Nanobody replacements against a GIY-YIG nuclease family protein

The target was a GIY-YIG nuclease family protein from Pseudomonadota: MSSRRESRRAAPACFYILGDPYSRFDACKIGITNRLENRLKTVYCDHNRHDYLPDGFTVFALYMLPNWQQAEELERAVLRYFADHKKWNRSLGWLALKPGMVDVSIDVIADYLGLAWAQVDFPYARWHGTGHVAAWRQAGVPG

The starting nanobody, numbered sequentially along its chain: EVQLVESGGGLVQAGGSLRLSCVASGINVRFSKLAWYRQPPGNERDWVATIGLIRTRYADSVKGRFTVSRDNAKNTLYLQMNSLEPEDTATYYCWDNVNRIWGQGTLVTVSS

The predicted pose of the binder on its target:
């Protein structure tokens, strides 16, 4: 019955870290998605984005996971690992850390969990579909 | 203040080897995620390798030929390049992902 949902959850998903383009704030947004461009549009319009990343954001780091379940496992573990840095306790995925502090920990957390992952390595860009969208598609990033 | 300074570039024949160095200050290489990129003449900057806390990863084009390592005592990142090909000709840059800092680069020229 939920074959469309099952198909999307079986497809690769990504774990993202968004941060200020100029690294000025101890704030970042983490999350998972199988539709990156749509997700970035949603985050850009989010009320919390205006508060925490007032000048917009860049995709600081991007990790590919084989399926939604493994992406969820990574997201949960990262949120637990950085639990003391959550903004306002209930702001899912908003952390009071520079994005690089989260990024440097991903290989430790993901390998501890036994997750299959690959990092998408590209120069960062501001959101709004710069040339990095093409690089994302070449690297197999969904969306 | 974070600073990265690359060295070790030069002219080398195809099939040869070079070791590049990236001396860091203002960060501790032991606890950093650092990368090598290269920019071929007239082209965009391409990813070469990344050394994280646990894993080191390489672009497919350099796997088996290039090795990244660090010397924590000298606060230095190395790129050992073997079996060099003319297509490896580029300016090589060290990158600190956390601070978003590039080094000035070192030129490697591989002649046939």
């Amino acid at each position: 019955m939920s074959s469309r949902r099952e198909s999307r959850r079986a497809a690769p998903a990504c774990f993202y870290i968004l941060g200020d383009p100029y690294s000025r704030f101890d704030a970042c947004k983490i999350g998972i998605t199988n539709r990156l461009e749509n997700r970035l549009k949603t985050v850009y319009c989010d009320h919390n984005r205006h508060d925490y990343l007032p000048d917009g954001f860049t995709v600081f780091a991007l990790y590919m996971l084989p399926n939604w379940q493994q992406a969820e496992e990574l997201e949960r573990a990262v949120l637990r690992y950085f639990a003391d840095h959550k903004k306002w306790n209930r702001s899912l995925g908003w952390l009071a850390l520079k994005p690089g502090m989260v990024d440097v920990s991903i290989d430790v957390i993901a390998d501890y969990l036994g997750l299959a992952w690959a990092q998408v390595d590209f120069p960062y860009a501001r959101w709004h579909g710069t040339g990095h969208v093409a690089a994302w598609r070449q690297a197999g990033v969904p969306g | 203040e974070v600073q990265l300074v690359e060295s070790g570039g030069g002219l080398v024949q195809a099939g040869g080897s070079l070791r590049l160095s990236c001396v860091a200050s203002g960060i501790n290489v032991r606890f950093s995620k650092l990368a090598w990129y290269r920019q071929p003449p007239g082209n965009e900057r391409d990813w070469v390798a990344t050394i994280g806390l646990i894993r080191t990863r390489y672009a497919d084009s350099v796997k088996g030929r290039f090795t990244v390592s660090r010397d924590n005592a000298k606060n230095t990142l190395y790129l050992q390049m073997n079996s060099l090909e003319p297509e490896d000709t580029a300016t090589y840059y060290c990158w600190d992902n956390v601070n978003r800092i590039w080094g000035q680069g070192t030129l490697v020229t591989v002649s046939s």

Nothing was measured in a lab: the structures were predicted, and each effect was judged from the computed interface.

1. The first mutant was I54V/R55S/N97F. In the binder's CDR2, I54 lay against target D107 and V108, while R55 formed a salt bridge with target D111. In CDR3, N97 touched target F60 and hydrogen-bonded to D103. Predicted affinity increased, making this the current lead. V54 kept the isoleucine's contacts, S55 traded the salt bridge for a hydrogen bond to target D107, and F97 only grazed the surface. Binder R100 also lost a hydrogen bond to the target's F60 backbone. A short hydroxyl side chain may suit the spot beside D107, though no replacement was tested alone.

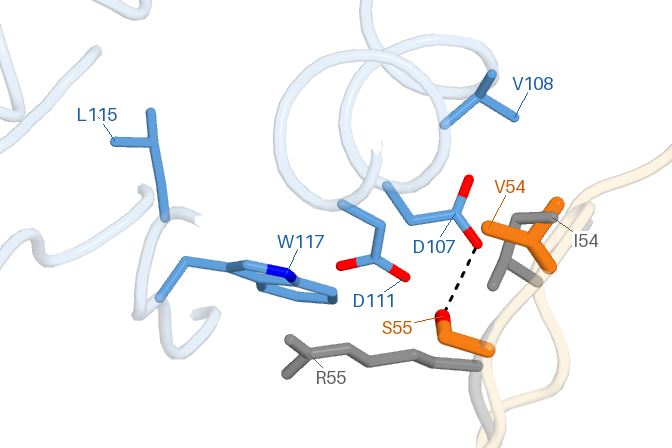
R55S and I54V near target D107, V108, D111 and W117, with old side chains gray, new ones orange and target residues blue. Here and below, any dashes link polar atoms that lie close in one sampled model; the text counts only contacts that most of the models share.

2. K33G/L53D changed the CDR1 lysine, which paired with target D103 and hydrogen-bonded to Y63 and Q119, and a CDR2 leucine resting on target V104 and V108. Computed binding went down sharply, and the nanobody could not be placed reliably. Glycine has no side chain to supply the lysine's bonds, and aspartate would bring a negative charge to a hydrophobic patch beside target D107, so either could have been responsible.

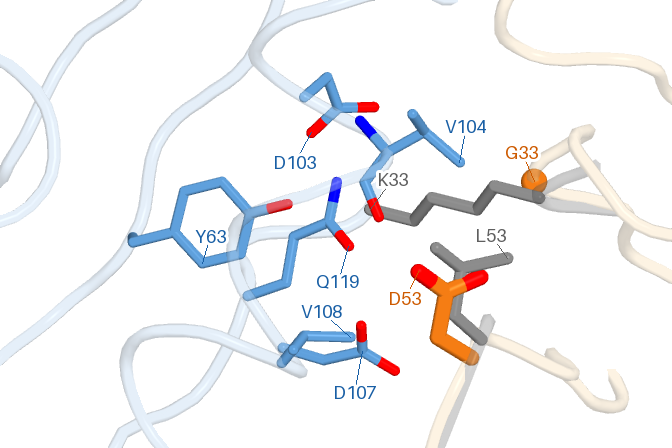
K33G/L53D overlaid on the earlier pose, with target Y63, D103, V104, V108 and Q119.

3. T50Y/R57Y put two tyrosines into CDR2. T50 had only brushed target D121, whereas R57 formed a salt bridge with it, lay against W117 and hydrogen-bonded to Q119. The mutant scored far below the current lead. No dependable pose emerged, leaving the lost charge pair and crowding by the rings as possible explanations.

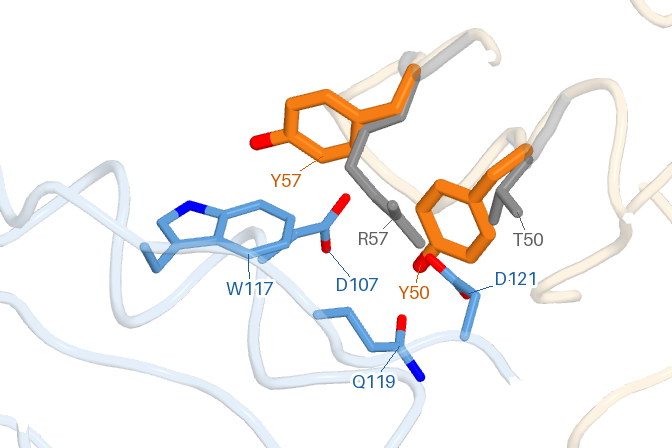
T50Y/R57Y overlaid on the earlier pose, with target W117, Q119 and D121.

4. G52A/R57T/V98I altered the same arginine, a CDR2 glycine in marginal contact with target D107, and a CDR3 valine sitting on target G100. The combination was predicted to weaken binding. A52 remained marginal and I98 added target V104, but T57 held no steady contact, and binder framework residue Y37 lost its hydrogen bond to the target's F122 backbone. Removing the arginine was the likeliest cost, since threonine has neither its reach nor its charge.

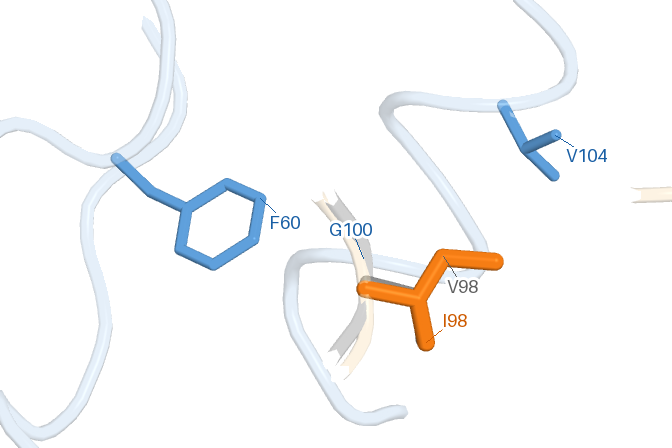
V98I beside target F60, G100 and V104.

5. F97Y/V98I stayed within CDR3, where F97 skimmed target F60, D103 and Q119, and V98 touched target G100. This pair was computed to be favorable and became the current lead. I98 now covered target G100, M101 and V104, while Y97 remained loosely engaged and binder Y37 lost its contacts with target F122 and P123. Wider hydrophobic contact with the helix may have helped in this background, but its share cannot be separated from the tyrosine's.

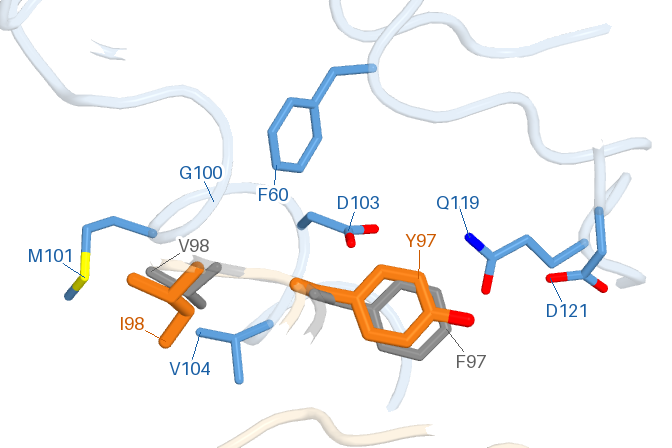
F97Y/V98I among target F60, G100, M101, D103 and V104.

6. In K33N/G52R, the lysine paired with target D103 became a neutral amide, and the glycine near target D107 became an arginine. Predicted affinity decreased greatly, with no trustworthy model of the complex. Asparagine was probably too short to reproduce the lysine's bonds, and the arginine may not have fitted where there had been no side chain.

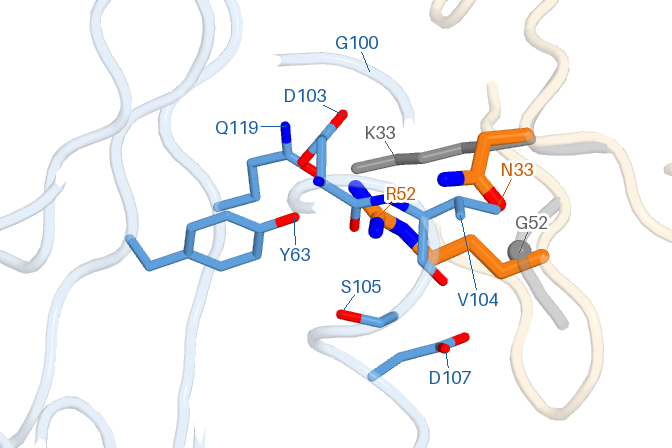
K33N/G52R superimposed on the earlier pose, near target Y63, D103, D107 and Q119.

7. S32N/R100N replaced a CDR1 serine that scarcely reached target V104 and a CDR3 arginine lying against target F60 and Y124. Computed binding was essentially unchanged, and the current lead stayed. N32 was as peripheral as the serine, and N100 made no lasting contact, which suggests that the arginine's contact with those rings had contributed little.

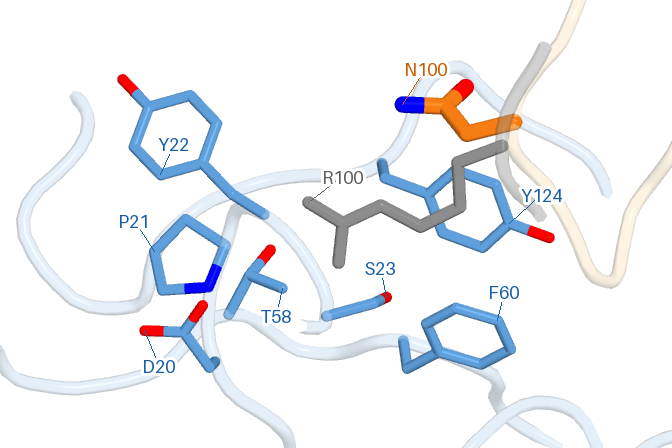
R100N near target S23, F60 and Y124.

8. K33F/R100W introduced aromatics in place of the lysine bonded to target Y63, D103 and Q119 and the arginine on target F60 and Y124. The result was computed to be strongly unfavorable, and no reliable pose was found. Because the arginine had just proved dispensable, suspicion fell mainly on losing the lysine's polar bonds, although tryptophan's bulk could also have mattered.

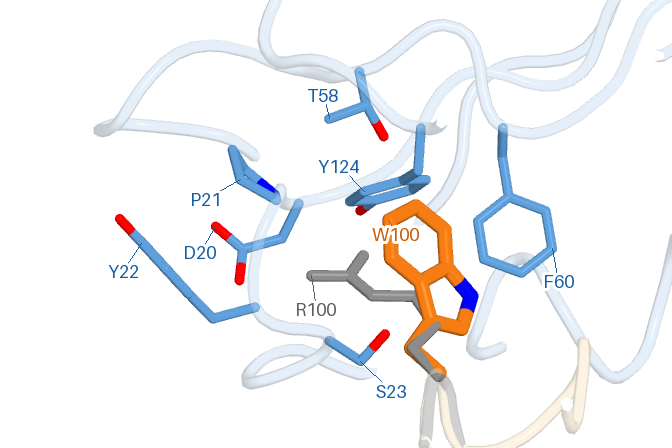
R100W overlaid on the earlier pose, with target S23, F60 and Y124.

9. V54Y/R100Y enlarged the valine that touched target D107, V108 and D111, and again replaced the arginine beside target F60. This mutant fell far below the current lead in predicted affinity. Its placement was too uncertain to read contacts from. Position 54 had accommodated isoleucine and valine, so a ring may have been too large against the helix, but Y100 could also have been at fault.

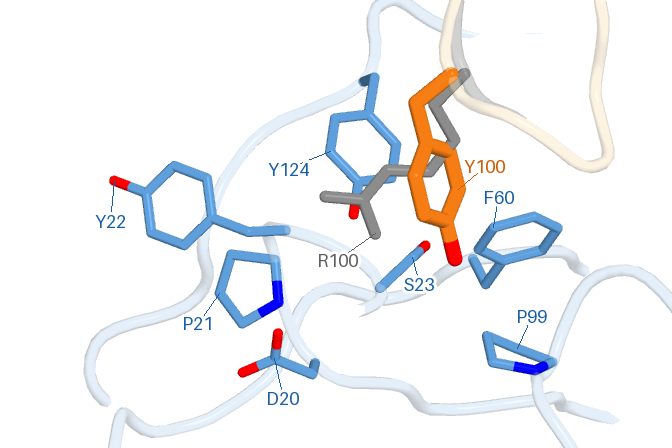
R100Y superimposed on the earlier pose, near target Y22, F60 and Y124.

10. I98V/R100T shortened two CDR3 side chains, the isoleucine on target G100, M101 and V104 and the arginine on target F60 and Y124. Computed binding went up, and the mutant was carried forward as the current lead. V98 retained target M101 and V104, while T100 stayed against F60 and gained a hydrogen bond to target S23. That bond, which asparagine had not made, is a plausible source of the gain, though the return to valine may have contributed.

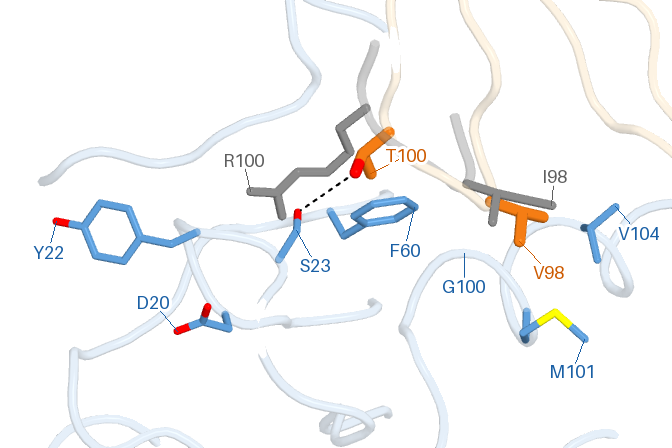
I98V/R100T with target S23, F60, M101 and V104.

11. K33R/G52Y/Y97H changed the lysine at target D103, the glycine near target D107, and the tyrosine loosely touching target F60 and its surroundings. Together they were predicted to weaken binding severely, and the pose became uncertain. Keeping a positive charge at position 33 was thus not enough here. Arginine's larger head group may have fitted poorly, but so may the ring at 52 or the histidine.

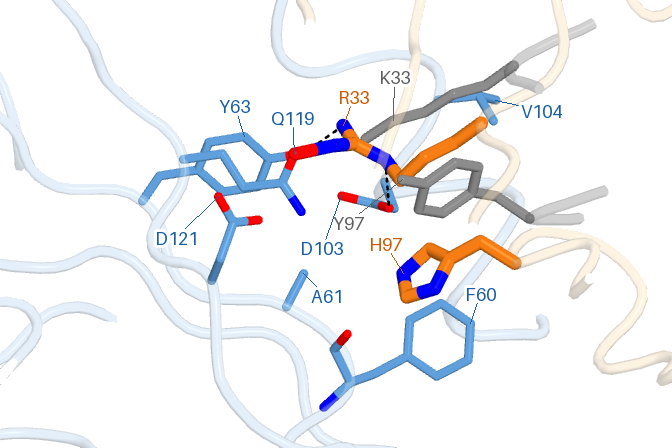
K33R and Y97H with target F60, Y63, D103 and Q119.

12. N28D/Y97F involved a CDR1 asparagine with no steady target contact and the same lightly engaged tyrosine. The mutant scored about level with the current lead and was not kept. D28 stayed out of the interface, and F97 still grazed target F60, G100 and D103, though no longer Q119 or D121. The tyrosine's hydroxyl apparently mattered little in this background.

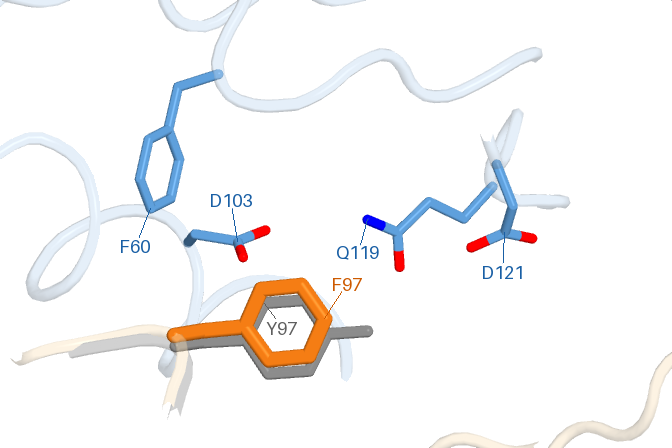
Y97F beside target F60, D103, Q119 and D121.

13. S55R/T100G replaced two hydroxyl side chains, one hydrogen-bonded to target D107 and the other to target S23. There was a large decrease in predicted affinity. R55 recovered its salt bridge with target D111, but G100 merely brushed target P21 and Y22. Binder V98 gained a backbone hydrogen bond to target S23 while leaving M101, and binder K33 and R57 lost close packing against target D103 and Q119, respectively. The restored charge pair seemingly could not offset the missing hydroxyl bonds and looser fit.

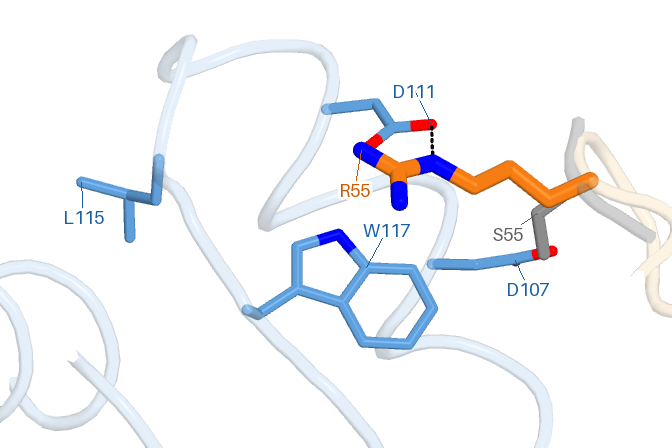
S55R with target D107, D111, L115 and W117.

14. L53N/T100P exchanged the leucine on target V104 and V108 and the threonine at target S23 and F60. Computed binding went down. N53 hydrogen-bonded to the target's V104 backbone and still touched V108, while P100 contacted target Y124 instead of S23 and F60. The new bond probably did not repay the lost hydrophobic cover, and proline has no hydroxyl to offer S23.

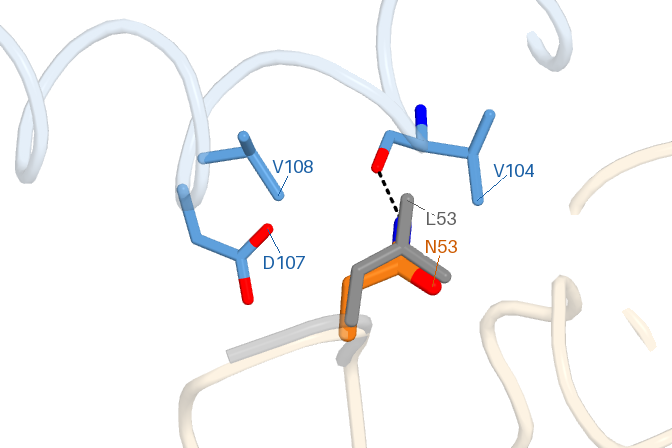
L53N against target V104, D107 and V108.

15. L53T/V98T placed threonines at two positions that shared target V104, with L53 also touching V108 and V98 also touching M101. This scored well below the current lead, a large predicted loss. T53 bonded to the V104 backbone as asparagine had, and T98 touched only target G100. Neither now lay closely against V104, supporting the idea that this helix face prefers nonpolar partners.

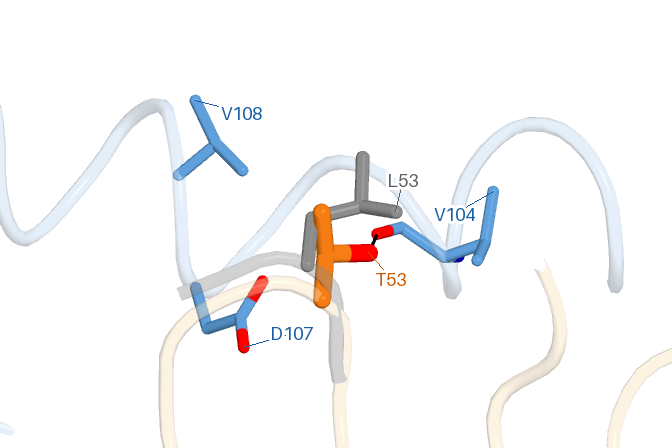
L53T against target V104, D107 and V108.

16. K33D/Y97F reversed the charge facing target D103 and removed the hydroxyl from the ring near target F60. Predicted affinity decreased steeply. The nanobody adopted a different pose, with D33 barely reaching target W117 and F97 lying on target P66, A116 and W117. Since Y97F had been tolerated in mutant 12, K33D was the likely cause, presumably through repulsion from target D103.

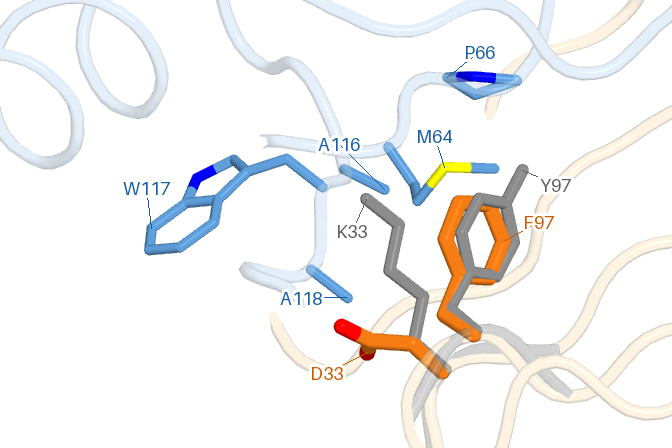
K33D/Y97F with the old binder overlaid on the new pose, near target P66, A116 and W117.

17. K33P/S55Q replaced the lysine bonded to target Y63, D103 and Q119, along with the serine bonded to target D107. The pair was computed to be highly unfavorable and gave no credible pose. Proline cannot make the lysine's bonds and may have distorted the backbone, while glutamine may have been too long for the serine's site.

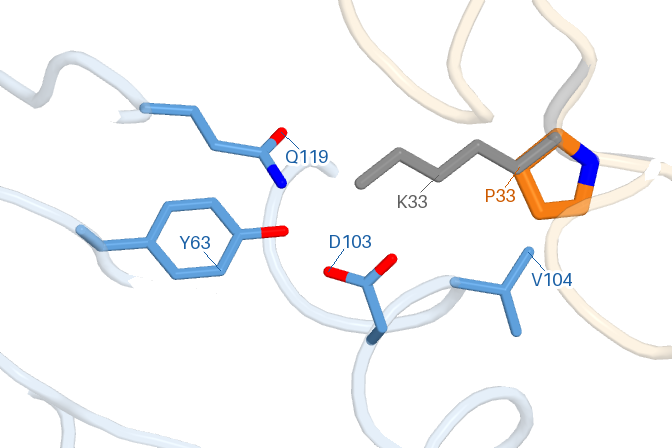
K33P overlaid on the earlier pose, with target Y63, D103, V104 and Q119.

18. K33I/V54K/V98E made the partner of target D103 nonpolar and put charges where V54 had touched target D107 and V108 and V98 had touched target M101 and V104. Computed binding dropped greatly, and the nanobody had no well-defined placement. Both the missing salt bridge and charges against hydrophobic residues could explain this.

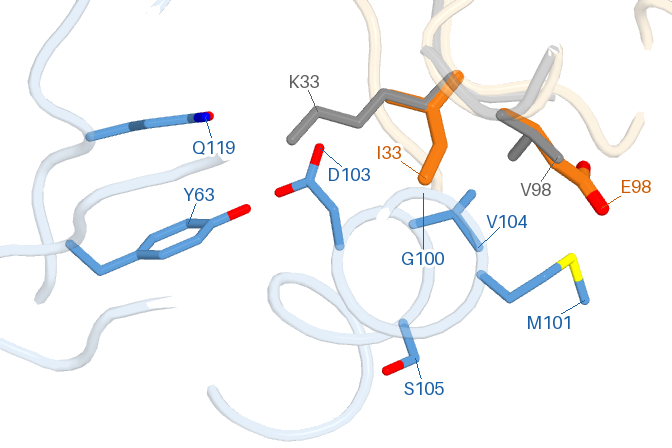
K33I and V98E superimposed on the earlier pose, with target Y63, M101, D103 and V104.

The best design overall was mutant 10, carrying I54V/R55S/N97Y/R100T relative to the start. Its predicted binding was far better than the starting nanobody's, although the modelled interface was only moderately confident.

Its sequence was: EVQLVESGGGLVQAGGSLRLSCVASGINVRFSKLAWYRQPPGNERDWVATIGLVSTRYADSVKGRFTVSRDNAKNTLYLQMNSLEPEDTATYYCWDYVNTIWGQGTLVTVSS

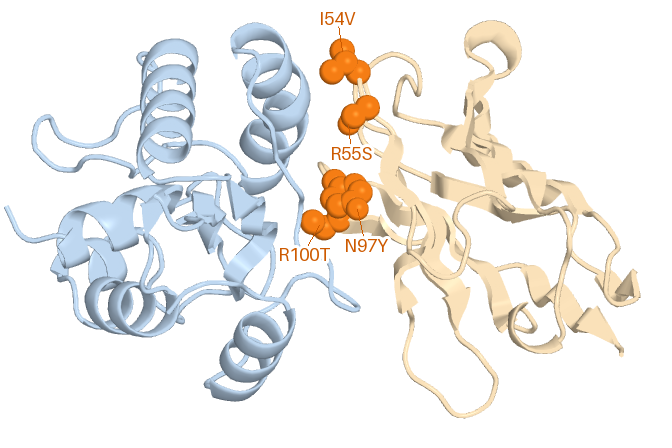
The whole final complex, with the target pale blue, the binder pale orange and side chains that differ from the start as orange spheres.

The predictions favored a binder with two positive anchors: K33, for target D103, Y63 and Q119, and R57, for target D121, Q119 and W117, with framework W47 also resting on D121. Every mutant that replaced either anchor scored lower, though each carried other replacements too.

Along the target helix, the models preferred aliphatic side chains at binder 53, 54 and 98 to cover target M101, V104 and V108, while the backbone of binder residues 53 to 55 hydrogen-bonded to target D107. Small hydroxyl residues appeared to suit binder 55 and 100, reaching target D107 and S23. Binder 97 accepted tyrosine or phenylalanine, and 28 and 32 tolerated the replacements tried.

On these predictions, the things to avoid were removing either anchor, placing an acid opposite target D103, and putting polar or charged residues at binder 53 or 98. Bulky replacements at binder 50, 52 or 54, longer side chains at 55 and aromatics at 100 also deserve caution, since they appeared only in combinations with much weaker computed binding.